The target is a transcriptional regulator of the XRE family from Cyanophyceae.

Target sequence, whose residues are written without a prefix: MFLTATRMDMKELREKAGLSAEEAAFKLGVAHSTIRNWESGKTEPSLGVTKISELLRLYQCTFEQLEEAVRETRTKIH

Starting antibody Fv, heavy chain (H:) and light chain (L:), each numbered in sequence from its first residue: VH: QVQLVQSGAEVVKPGASVKVSCKASGYTFTDYNIHWVRQAPGQGLEWIGSIFPPLAYANYAQKFQGRATLTVDTSISTAYMELSRLRSDDTAVYYCTRSDLWQGRYMDVWGKGTTVTVSS VL: DIVMTQTPLSLSVTPGQPASISCKSSQSLSEDYTYTFLSWYLQKPGQSPQSLIYKVSNRASGVPDRFSGSGSGTDFTLKISRVEAEDVGVYYCGQFRNLPFTFGSGTKVEIK

Computed backbone of the complex, before any changes:
Amino acid sequence: MFLTATRMDMKELREKAGLSAEEAAFKLGVAHSTIRNWESGKTEPSLGVTKISELLRLYQCTFEQLEEAVRETRTKIH
Amino acid sequence: QVQLVQSGAEVVKPGASVKVSCKASGYTFTDYNIHWVRQAPGQGLEWIGSIFPPLAYANYAQKFQGRATLTVDTSISTAYMELSRLRSDDTAVYYCTRSDLWQGRYMDVWGKGTTVTVSS
Amino acid sequence: DIVMTQTPLSLSVTPGQPASISCKSSQSLSEDYTYTFLSWYLQKPGQSPQSLIYKVSNRASGVPDRFSGSGSGTDFTLKISRVEAEDVGVYYCGQFRNLPFTFGSGTKVEIK
Repeated sequence: MFLTATRMDMKELREKAGLSAEEAAFKLGVAHSTIRNWESGKTEPSLGVTKISELLRLYQCTFEQLEEAVRETRTKIH
Repeated sequence: QVQLVQSGAEVVKPGASVKVSCKASGYTFTDYNIHWVRQAPGQGLEWIGSIFPPLAYANYAQKFQGRATLTVDTSISTAYMELSRLRSDDTAVYYCTRSDLWQGRYMDVWGKGTTVTVSS
Repeated sequence: DIVMTQTPLSLSVTPGQPASISCKSSQSLSEDYTYTFLSWYLQKPGQSPQSLIYKVSNRASGVPDRFSGSGSGTDFTLKISRVEAEDVGVYYCGQFRNLPFTFGSGTKVEIK
């Protein structure tokens, strides 16, 4: 399997939506450190269903794209 | 081959609304965001908002929040922009354009524009 | 909002000579982001805009190699190594780092 740079990680997913980490945290109602932890691979989003729906709307992505971004972030960290 | 075909010119009165359509062809509609950008006579480009077609999630510039509504009908690969409570300074050419979801955001294909004239 | 400032506002060029257009952003487009979302567009007379450059230095499909982009942070440049007649029009830079997405005021390029 050829690995390519075609998949977005969590940071890239936020960036494509045009959001700074600070703005994303504010609009989601989470701490700034929560965004940083997602993007470093320390944690993944572990939110209730309605908050996940807000995340998808804010990042303009599907759940599948969010899941891929979580996996890609972990791959790049390791 | 890739095209964005926009609806025809509109002349409307202040206070009215206009709805511009943008039909996409030659690509998978749900793989790209659609943006709306306007250009007033003799002026530069102004971003209005964007829509993510798979889930119809829209973002707007604050200036247009509450007046602009972006929608899609994915069954016919068409995006729409409705602008309400029109004023004379809304007279402009309105473009639809698409952006790549992966490489982040340049507007690689543009419609030819729809002239909207607001006059009393 | 990120303000994009272009200079010069207009440029009159002898065919075959180089041209250079500057775009400065009111805040860094590079810092703390994986990519620098700075693009260049050309609007030829009577036409809609067309893409030239994305992510600072990548040419869009079909764009001749006489067009090049460079820069980082707040300072970006579009260069045309040899201006041709079909290059006339208004050039815009655009940033897609932060909402709302914004464009420069434009640089009109014409042949003298």

Every structure and every outcome here is computed from models, not measured, so each effect on binding is a prediction.

Problem: The starting design is the first template. Three light-chain mutations arrive together. In CDR-L1, L:Y33T swaps a large aromatic for a small polar residue and L:T34D brings in a negative charge. In CDR-L3, L:N98F replaces a polar side chain with an aromatic one. How does the trio fare?

Solution: It is inferior by the score, and the template stays. In the template, L:Y33 lies against target E15 and its side chain bonds to the backbone of L19 and S20. L:T34 rests on E12 and bonds to E15 through both backbone and side chain, while L:N98 only grazes G18, S20 and E23. The variant yields no pose reliable enough to show what replaces these contacts. One likely factor is charge: L:D34 would put a negative group beside two acidic target residues.

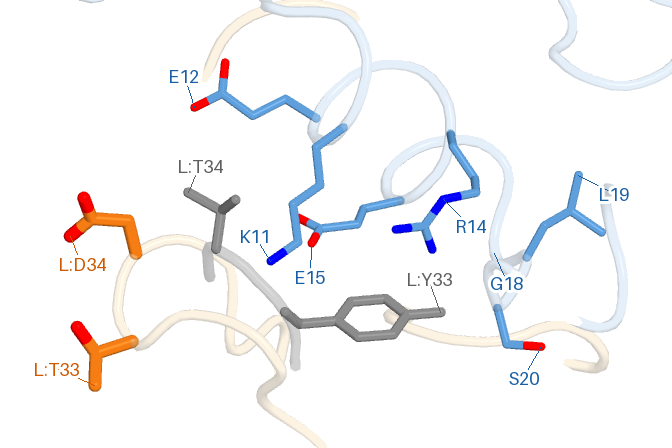
L:Y33T and L:T34D laid onto the earlier design's pose, near target E12, E15, L19 and S20; the old side chains are gray, the new ones orange and the target's residues blue. In every panel, a dashed line is a polar contact in that particular model; the description keeps to bonds found in a majority of the models.

Problem: Two CDR-L1 tyrosines become histidines, L:Y33H and L:Y35H. Histidine keeps a ring but is smaller and more polar. What does the double mutation do to the template?

Solution: It is computed to be neutral, about level with the template, which stays as it is. L:H33 still sits against target E15 but no longer bonds to the backbone of L19 and S20. L:H35 keeps the hydrogen bond to E12 and gives up the packing there. The level result suggests that the lost bonds to L19 and S20 are not essential, though one mutation could be masking the other.

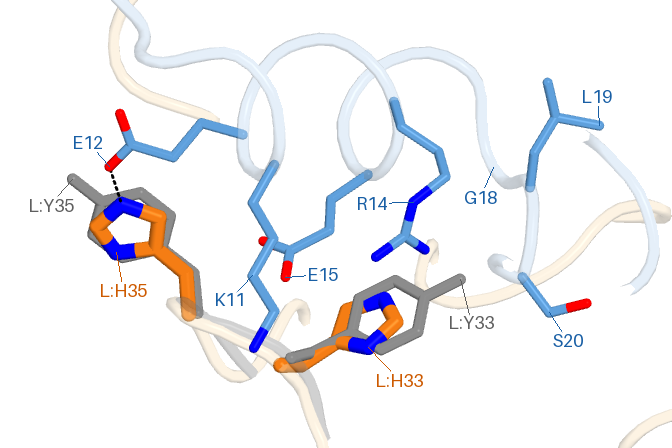
L:Y33H and L:Y35H beside target E12, E15, L19 and S20.

Problem: Now three loops change at once. H:S50D puts an acid in CDR-H2, H:R105Y trades a positive charge for an aromatic ring in CDR-H3, and L:L99G strips the side chain from a CDR-L3 leucine. Is the result superior or inferior?

Solution: Inferior by the score, so the template is kept. There, H:R105 bonds through its side chain to the backbone of target E15 and K16 and lies along K16. L:L99 covers G18 and shares a backbone-to-backbone hydrogen bond with it, and H:S50 makes only slight contact with Q60. The variant's pose is too uncertain to read. Glycine has no side chain with which to cover G18, which may be part of the cost, but the three mutations cannot be separated.

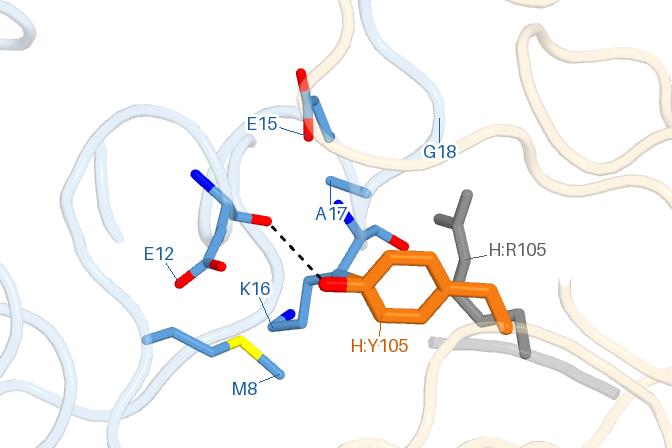
H:R105Y near target E15 and K16.

Problem: One hydroxyl leaves and another arrives. H:Y57F removes it from a CDR-H2 tyrosine, and L:F37Y adds it to a CDR-L1 phenylalanine. What is the net effect?

Solution: The pair is far superior by the score, and both mutations join the template. H:F57 keeps everything H:Y57 had: packing on target L56, R57 and Q60, and a backbone hydrogen bond to Q60. L:Y37 stays against E15 and adds a hydrogen bond to it, as a polar hydroxyl plausibly can. Elsewhere, H:N59 loses its bond to Q60, H:W102 its contact with R7, and L:Y35 its bond to E12. The contacts don't explain so large a gain, nor which mutation earns it.

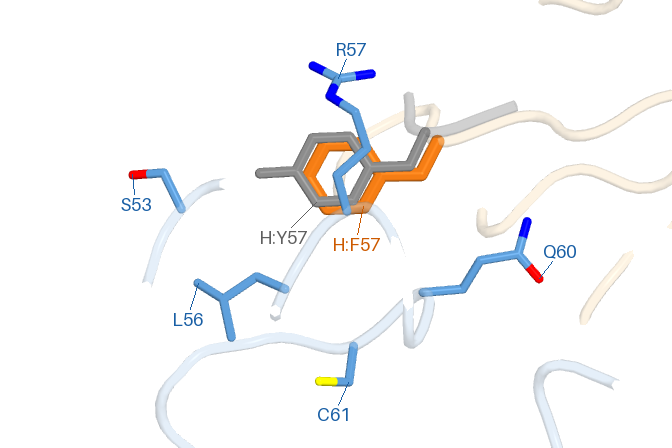
H:Y57F against target L56, R57 and Q60.

Problem: H:F57Q replaces the new CDR-H2 phenylalanine with a polar amide. H:L101V trims a CDR-H3 leucine, and L:L99F enlarges a CDR-L3 leucine into an aromatic. Does the template gain or lose?

Solution: It loses heavily; the trio is computed to be very unfavorable and is dropped. H:F57 had been packing on target L56, R57 and Q60, L:L99 had been covering G18, and H:L101 had been skimming M8 and K16. No dependable pose emerges for the variant. Glutamine lacks the greasy ring that rests on L56, a plausible contributor, although the other two mutations may matter as much.

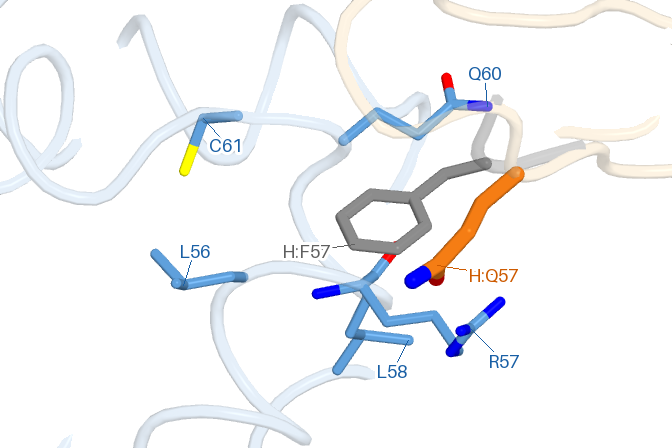
H:F57Q laid onto the earlier design's pose, near target L56, R57 and Q60.

Problem: Two phenylalanines each gain a hydroxyl: H:F57Y, which restores the original CDR-H2 residue, and L:F101Y in CDR-L3. How does the template respond?

Solution: Badly. The pair is far inferior by the score, and neither mutation is kept. In the template H:F57 packs on target L56, R57 and Q60, and L:F101 packs on G18; the variant settles into no trustworthy arrangement. The extra polarity may be unwelcome at one site or both. Still, the starting design carried H:Y57 with a readable interface, so that residue alone does not obviously account for the fall.

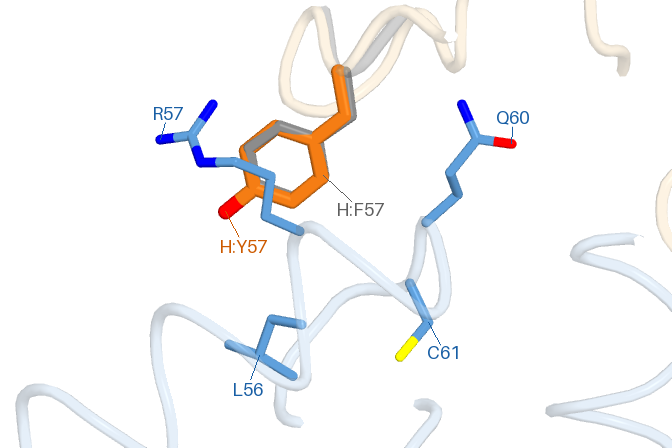
H:F57Y beside target L56, R57 and Q60.

Problem: Three conservative-looking mutations come next. H:S50T and H:F52L fall in CDR-H2, the second exchanging an aromatic for an aliphatic side chain, and L:Y33F removes a hydroxyl in CDR-L1. Are they tolerated together?

Solution: They are not; the set is computed to be very unfavorable, and the template remains. H:F52 packs across target Q60, C61 and T62 there, L:Y33 touches E15 and S20 and bonds to the backbone of L19 and S20, and H:S50 barely meets Q60. None of this can be followed into the variant, whose pose is unreliable. Leucine cannot offer the flat aromatic face of H:F52, which may hurt, but the blame stays shared.

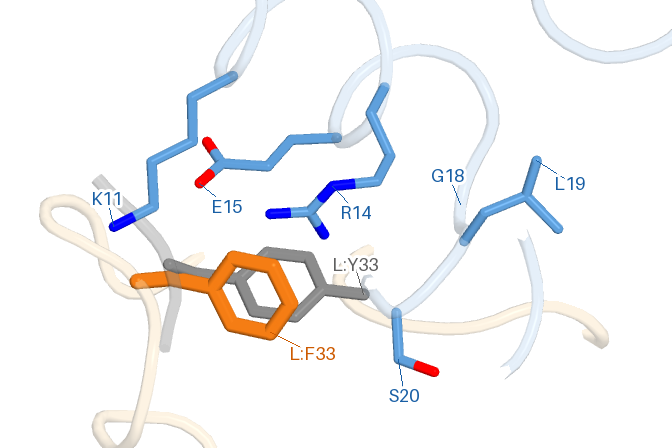
L:Y33F laid onto the earlier design's pose, near target E15, L19 and S20.

Problem: Two CDR-H2 positions trade character. H:I51N turns a greasy residue polar, while H:N59L turns a polar residue greasy. What becomes of the score?

Solution: The double mutation is far inferior by the score, and the template holds. Both original residues touch the target only lightly, H:I51 at Q60 and H:N59 at A17 and Q60, so lost contacts don't explain the size of the drop. The variant also lacks a believable pose. A greasy leucine near the polar Q60 is perhaps a poor match, but that is only an inference.

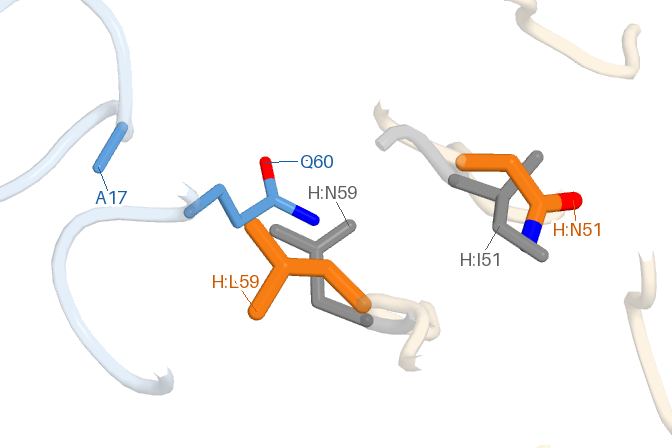
H:N59L and H:I51N laid onto the earlier design's pose, near target A17 and Q60.

Problem: In CDR-H2, H:L55M swaps one hydrophobic side chain for a more flexible one, and H:F57E replaces an aromatic with an acid. Favorable or unfavorable?

Solution: Strongly unfavorable, as computed, so both are discarded. H:L55 rests on target T62 in the template, and H:F57 covers L56, R57 and Q60; the variant offers no firm pose to compare. A negative charge might be expected to suit R57, yet no benefit appears. Loss of the greasy ring over L56 is a possible reason, with the part played by H:L55M unknown.

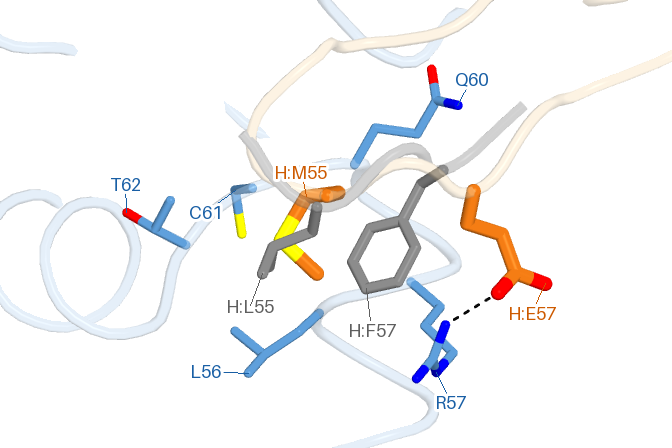
H:F57E and H:L55M near target L56, R57, Q60 and T62.

Problem: H:Y106K puts a positive charge in CDR-H3. L:Y33M exchanges an aromatic for a flexible hydrophobic residue in CDR-L1, and L:T34S next to it keeps a hydroxyl but drops a methyl. How do the three perform?

Solution: They are superior by the score, and all three enter the template. L:M33 still packs on target E15 without the bonds to L19 and S20. L:S34 keeps both its backbone and its side-chain bond to E15, giving up only the packing on E12. H:Y106 had no steady partner, and H:K106 just brushes K16. Elsewhere L:Y35 regains its bond and packing at E12, while H:W102 leaves L3 and H:R105 loses its bond to E15 and its contact with K16. Serine's small hydroxyl probably suits E15, but no single mutation can claim the gain.

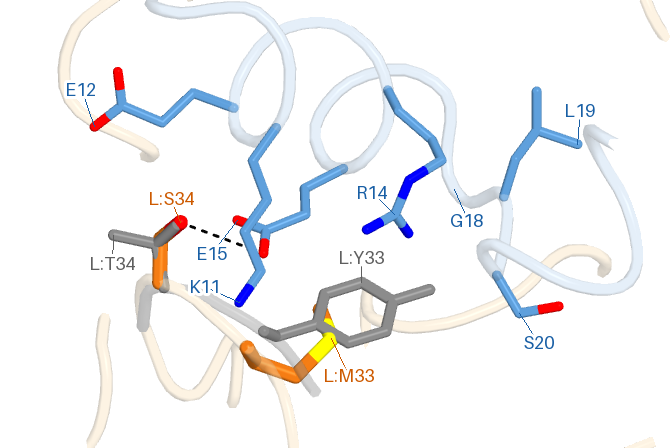
L:Y33M and L:T34S beside target E12, E15, L19 and S20.

Problem: H:K106Y brings back the original CDR-H3 tyrosine, and L:F101Y again adds a hydroxyl in CDR-L3. Where does this leave the template?

Solution: Unchanged, because the pair is far inferior by the score. This time the contacts can be read. L:Y101 still packs on target G18, and H:Y106 has no steady partner. H:N59 gains a bond to Q60, H:R105 packs on K16 and L:N98 bonds to E23. Against that, H:N33 loses its bond to Q60, H:L101 its contact with K16, and L:D32 its backbone bond to K11. Gains and losses look balanced, so the contacts do not explain the size of the fall.

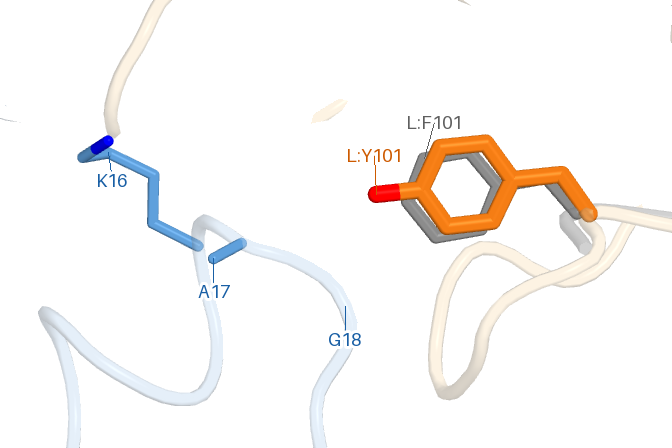
L:F101Y near target K16, A17 and G18.

Problem: L:D32P places a rigid proline in CDR-L1, and L:L99Y puts a bulky aromatic in CDR-L3. Can the template absorb them?

Solution: No; they are computed to be very unfavorable, and neither is carried forward. The template's L:D32 gives a backbone hydrogen bond to target K11, and L:L99 both packs on G18 and bonds to it backbone to backbone. The variant has no convincing pose. Proline lacks the backbone hydrogen that other residues carry and is stiff, so it may disturb the loop, while the share due to L:Y99 remains open.

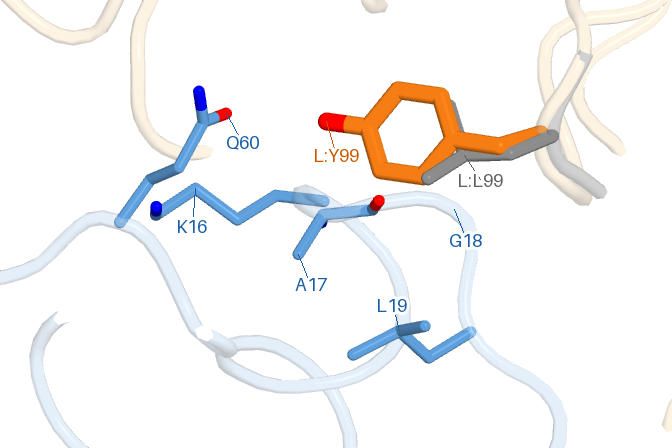
L:L99Y laid onto the earlier design's pose, near target G18 and L19.

Problem: H:L55Q makes a greasy CDR-H2 position polar, H:N59I does the reverse nearby, and L:F101Y appears once more in CDR-L3. What is the verdict on the three?

Solution: Far inferior by the score; the template is retained. It has H:L55 against target T62, H:N59 lightly touching A17 and Q60, and L:F101 on G18. The variant's placement is too doubtful to trace these contacts. Glutamine is a weaker hydrophobic partner than leucine, which may count against it, but the trial cannot isolate that effect.

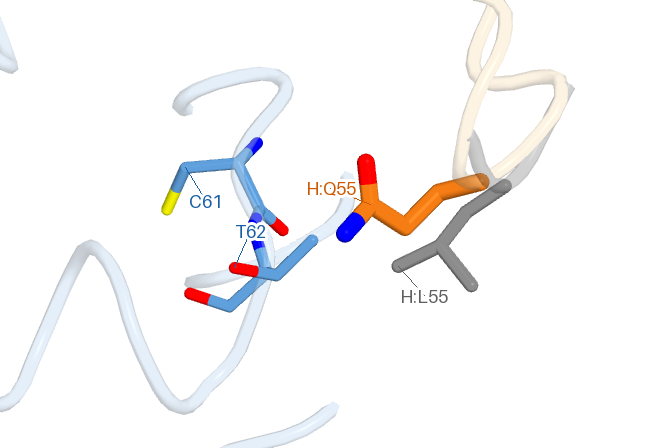
H:L55Q laid onto the earlier design's pose, near target C61 and T62.

Problem: H:L101H replaces a greasy CDR-H3 residue with a polar ring. In CDR-L1, L:D32F turns an acid into an aromatic, and L:Y35K turns an aromatic into a base. Do they help?

Solution: They are computed to be very unfavorable, so the template stays put. Its H:L101 packs on target K16, L:D32 makes a backbone bond to K11, and L:Y35 both bonds to and packs on E12. The variant gives no secure pose. Lysine could in principle attract the acidic E12, so charge does not account for the loss; the cause is unresolved.

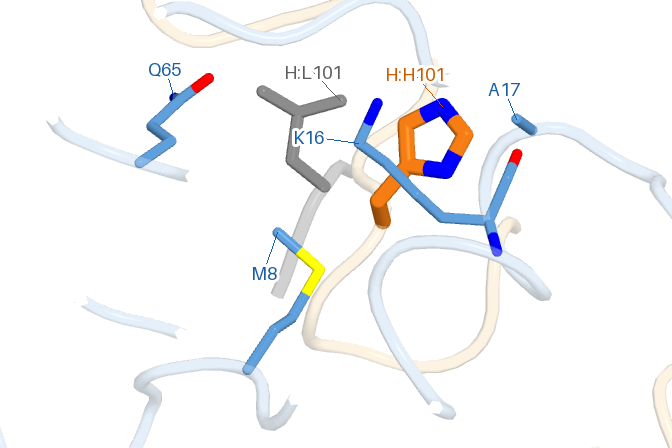
H:L101H laid onto the earlier design's pose, near target M8, K16 and Q65.

Problem: H:F57L keeps the CDR-H2 position greasy but removes its ring, while H:L101N makes the CDR-H3 position polar. Which way does the score move?

Solution: Sharply down. The pair is far inferior, and the template keeps H:F57, which packs on target L56, R57 and Q60, and H:L101, which packs on K16. No solid pose is available for the variant. Leucine is hydrophobic yet not aromatic, so the ring itself may matter at position 57, unless H:L101N does the damage.

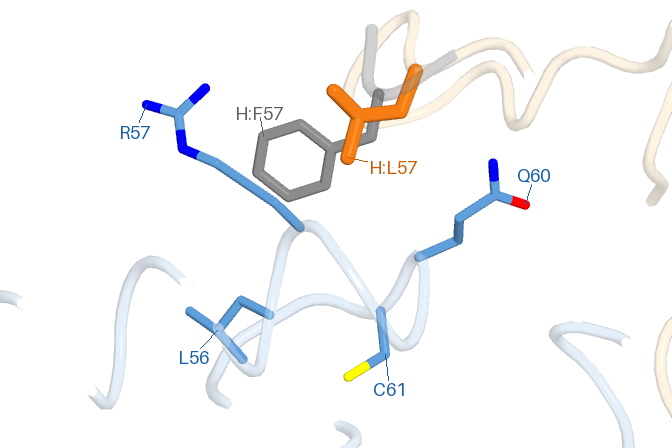
H:F57L near target L56, R57 and Q60.

Problem: Two more CDR-H2 mutations come as a pair. H:S50N extends a small polar side chain into an amide, and H:N59H replaces an amide with a polar ring. What do they do?

Solution: They are superior by the score, and both are taken into the template. H:N50 keeps the hydrogen bond to target Q60 that H:S50 makes. H:H59 goes beyond the slight touch of H:N59: its side chain bonds to the backbone of L58 and it packs on Q60. In exchange, H:N33 loses its bond to Q60, and L:Y37 its bond and packing at E15. The polar ring's new contacts are a reasonable source of the gain, though the pair is not separated.

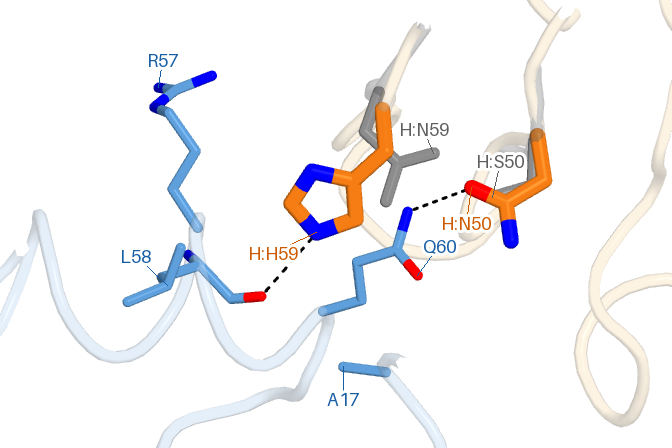
H:N59H and H:S50N beside target L58 and Q60.

Problem: H:D31E lengthens an acid in CDR-H1, H:N50Q lengthens the amide in CDR-H2, and H:L101Y puts an aromatic in CDR-H3. Does the added reach pay?

Solution: It does not; the trio is computed to be very unfavorable, and the template is unchanged. The binder shifts on the target. H:Q50 loses the bond to Q60 and merely grazes G18, H:Y101 moves from light contact with M8, K16 and Q65 to a faint touch on K27, and residue H:31 has no steady partner either way. H:W102 also leaves A5, and L:D32 loses its bond to K11. The larger side chains may not fit the original arrangement, but which one drives the shift is unclear.

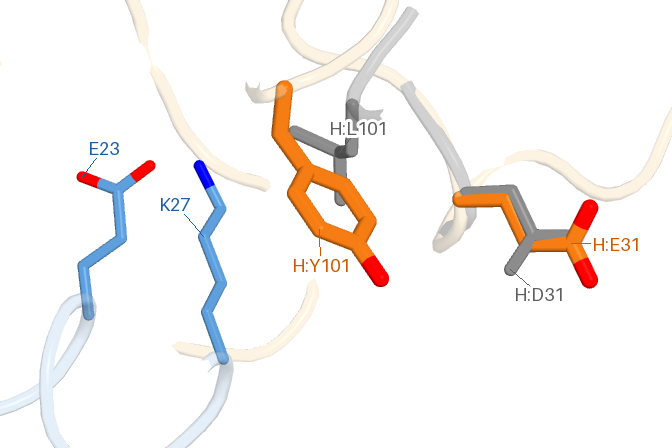
H:L101Y and H:D31E near target E23 and K27, with the old binder laid onto the new pose.

The best design overall is therefore the template that H:S50N and H:N59H complete. It also carries H:Y57F, H:Y106K, L:Y33M, L:T34S and L:F37Y, and it is far superior to the starting design by the score.

Final design, heavy and light chains: VH: QVQLVQSGAEVVKPGASVKVSCKASGYTFTDYNIHWVRQAPGQGLEWIGNIFPPLAFAHYAQKFQGRATLTVDTSISTAYMELSRLRSDDTAVYYCTRSDLWQGRKMDVWGKGTTVTVSS VL: DIVMTQTPLSLSVTPGQPASISCKSSQSLSEDMSYTYLSWYLQKPGQSPQSLIYKVSNRASGVPDRFSGSGSGTDFTLKISRVEAEDVGVYYCGQFRNLPFTFGSGTKVEIK

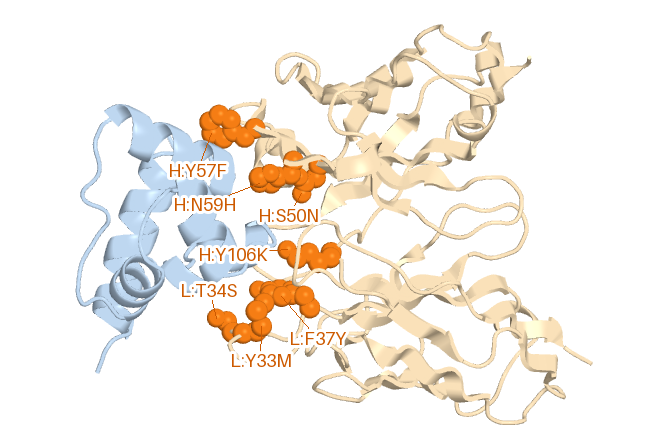
The whole final complex, with the target in pale blue, the binder in pale orange and the side chains that differ from the start as orange spheres.

What does this target want from a binder? In the models, CDR-H2 covers the stretch from L56 to T62. The predictions favor phenylalanine at H:57; tyrosine, leucine, glutamine and glutamate all score far worse in the improved template, though always with other mutations. Keeping H:F52 and H:L55 as hydrophobic contacts also looks prudent. At H:50 and H:59, asparagine and histidine make polar contacts with Q60 and L58, whereas leucine or isoleucine at H:59 accompanies large losses.

On the light chain, small hydroxyl residues at L:34 suit E15, and an acid there is a doubtful choice so near E12 and E15. L:33 is more flexible: methionine appears in a better design, and histidine in one that merely holds level. L:Y35 is worth keeping for E12, L:D32 for its backbone bond to K11, and L:L99 and L:F101 for their contacts with G18. L:F101Y accompanies a large loss each time it appears, never alone.

In CDR-H3, H:W102 packs on A5 and T6 in the final model. Every replacement tried for H:L101 falls in a much worse set, even though its own contacts are modest. The predictions therefore favor leaving these positions alone, matching greasy rings to the L56 patch and polar groups to Q60 and E15, and avoiding added bulk or misplaced polarity. Because no mutation is tested alone, each lesson remains a lead to check, not a rule.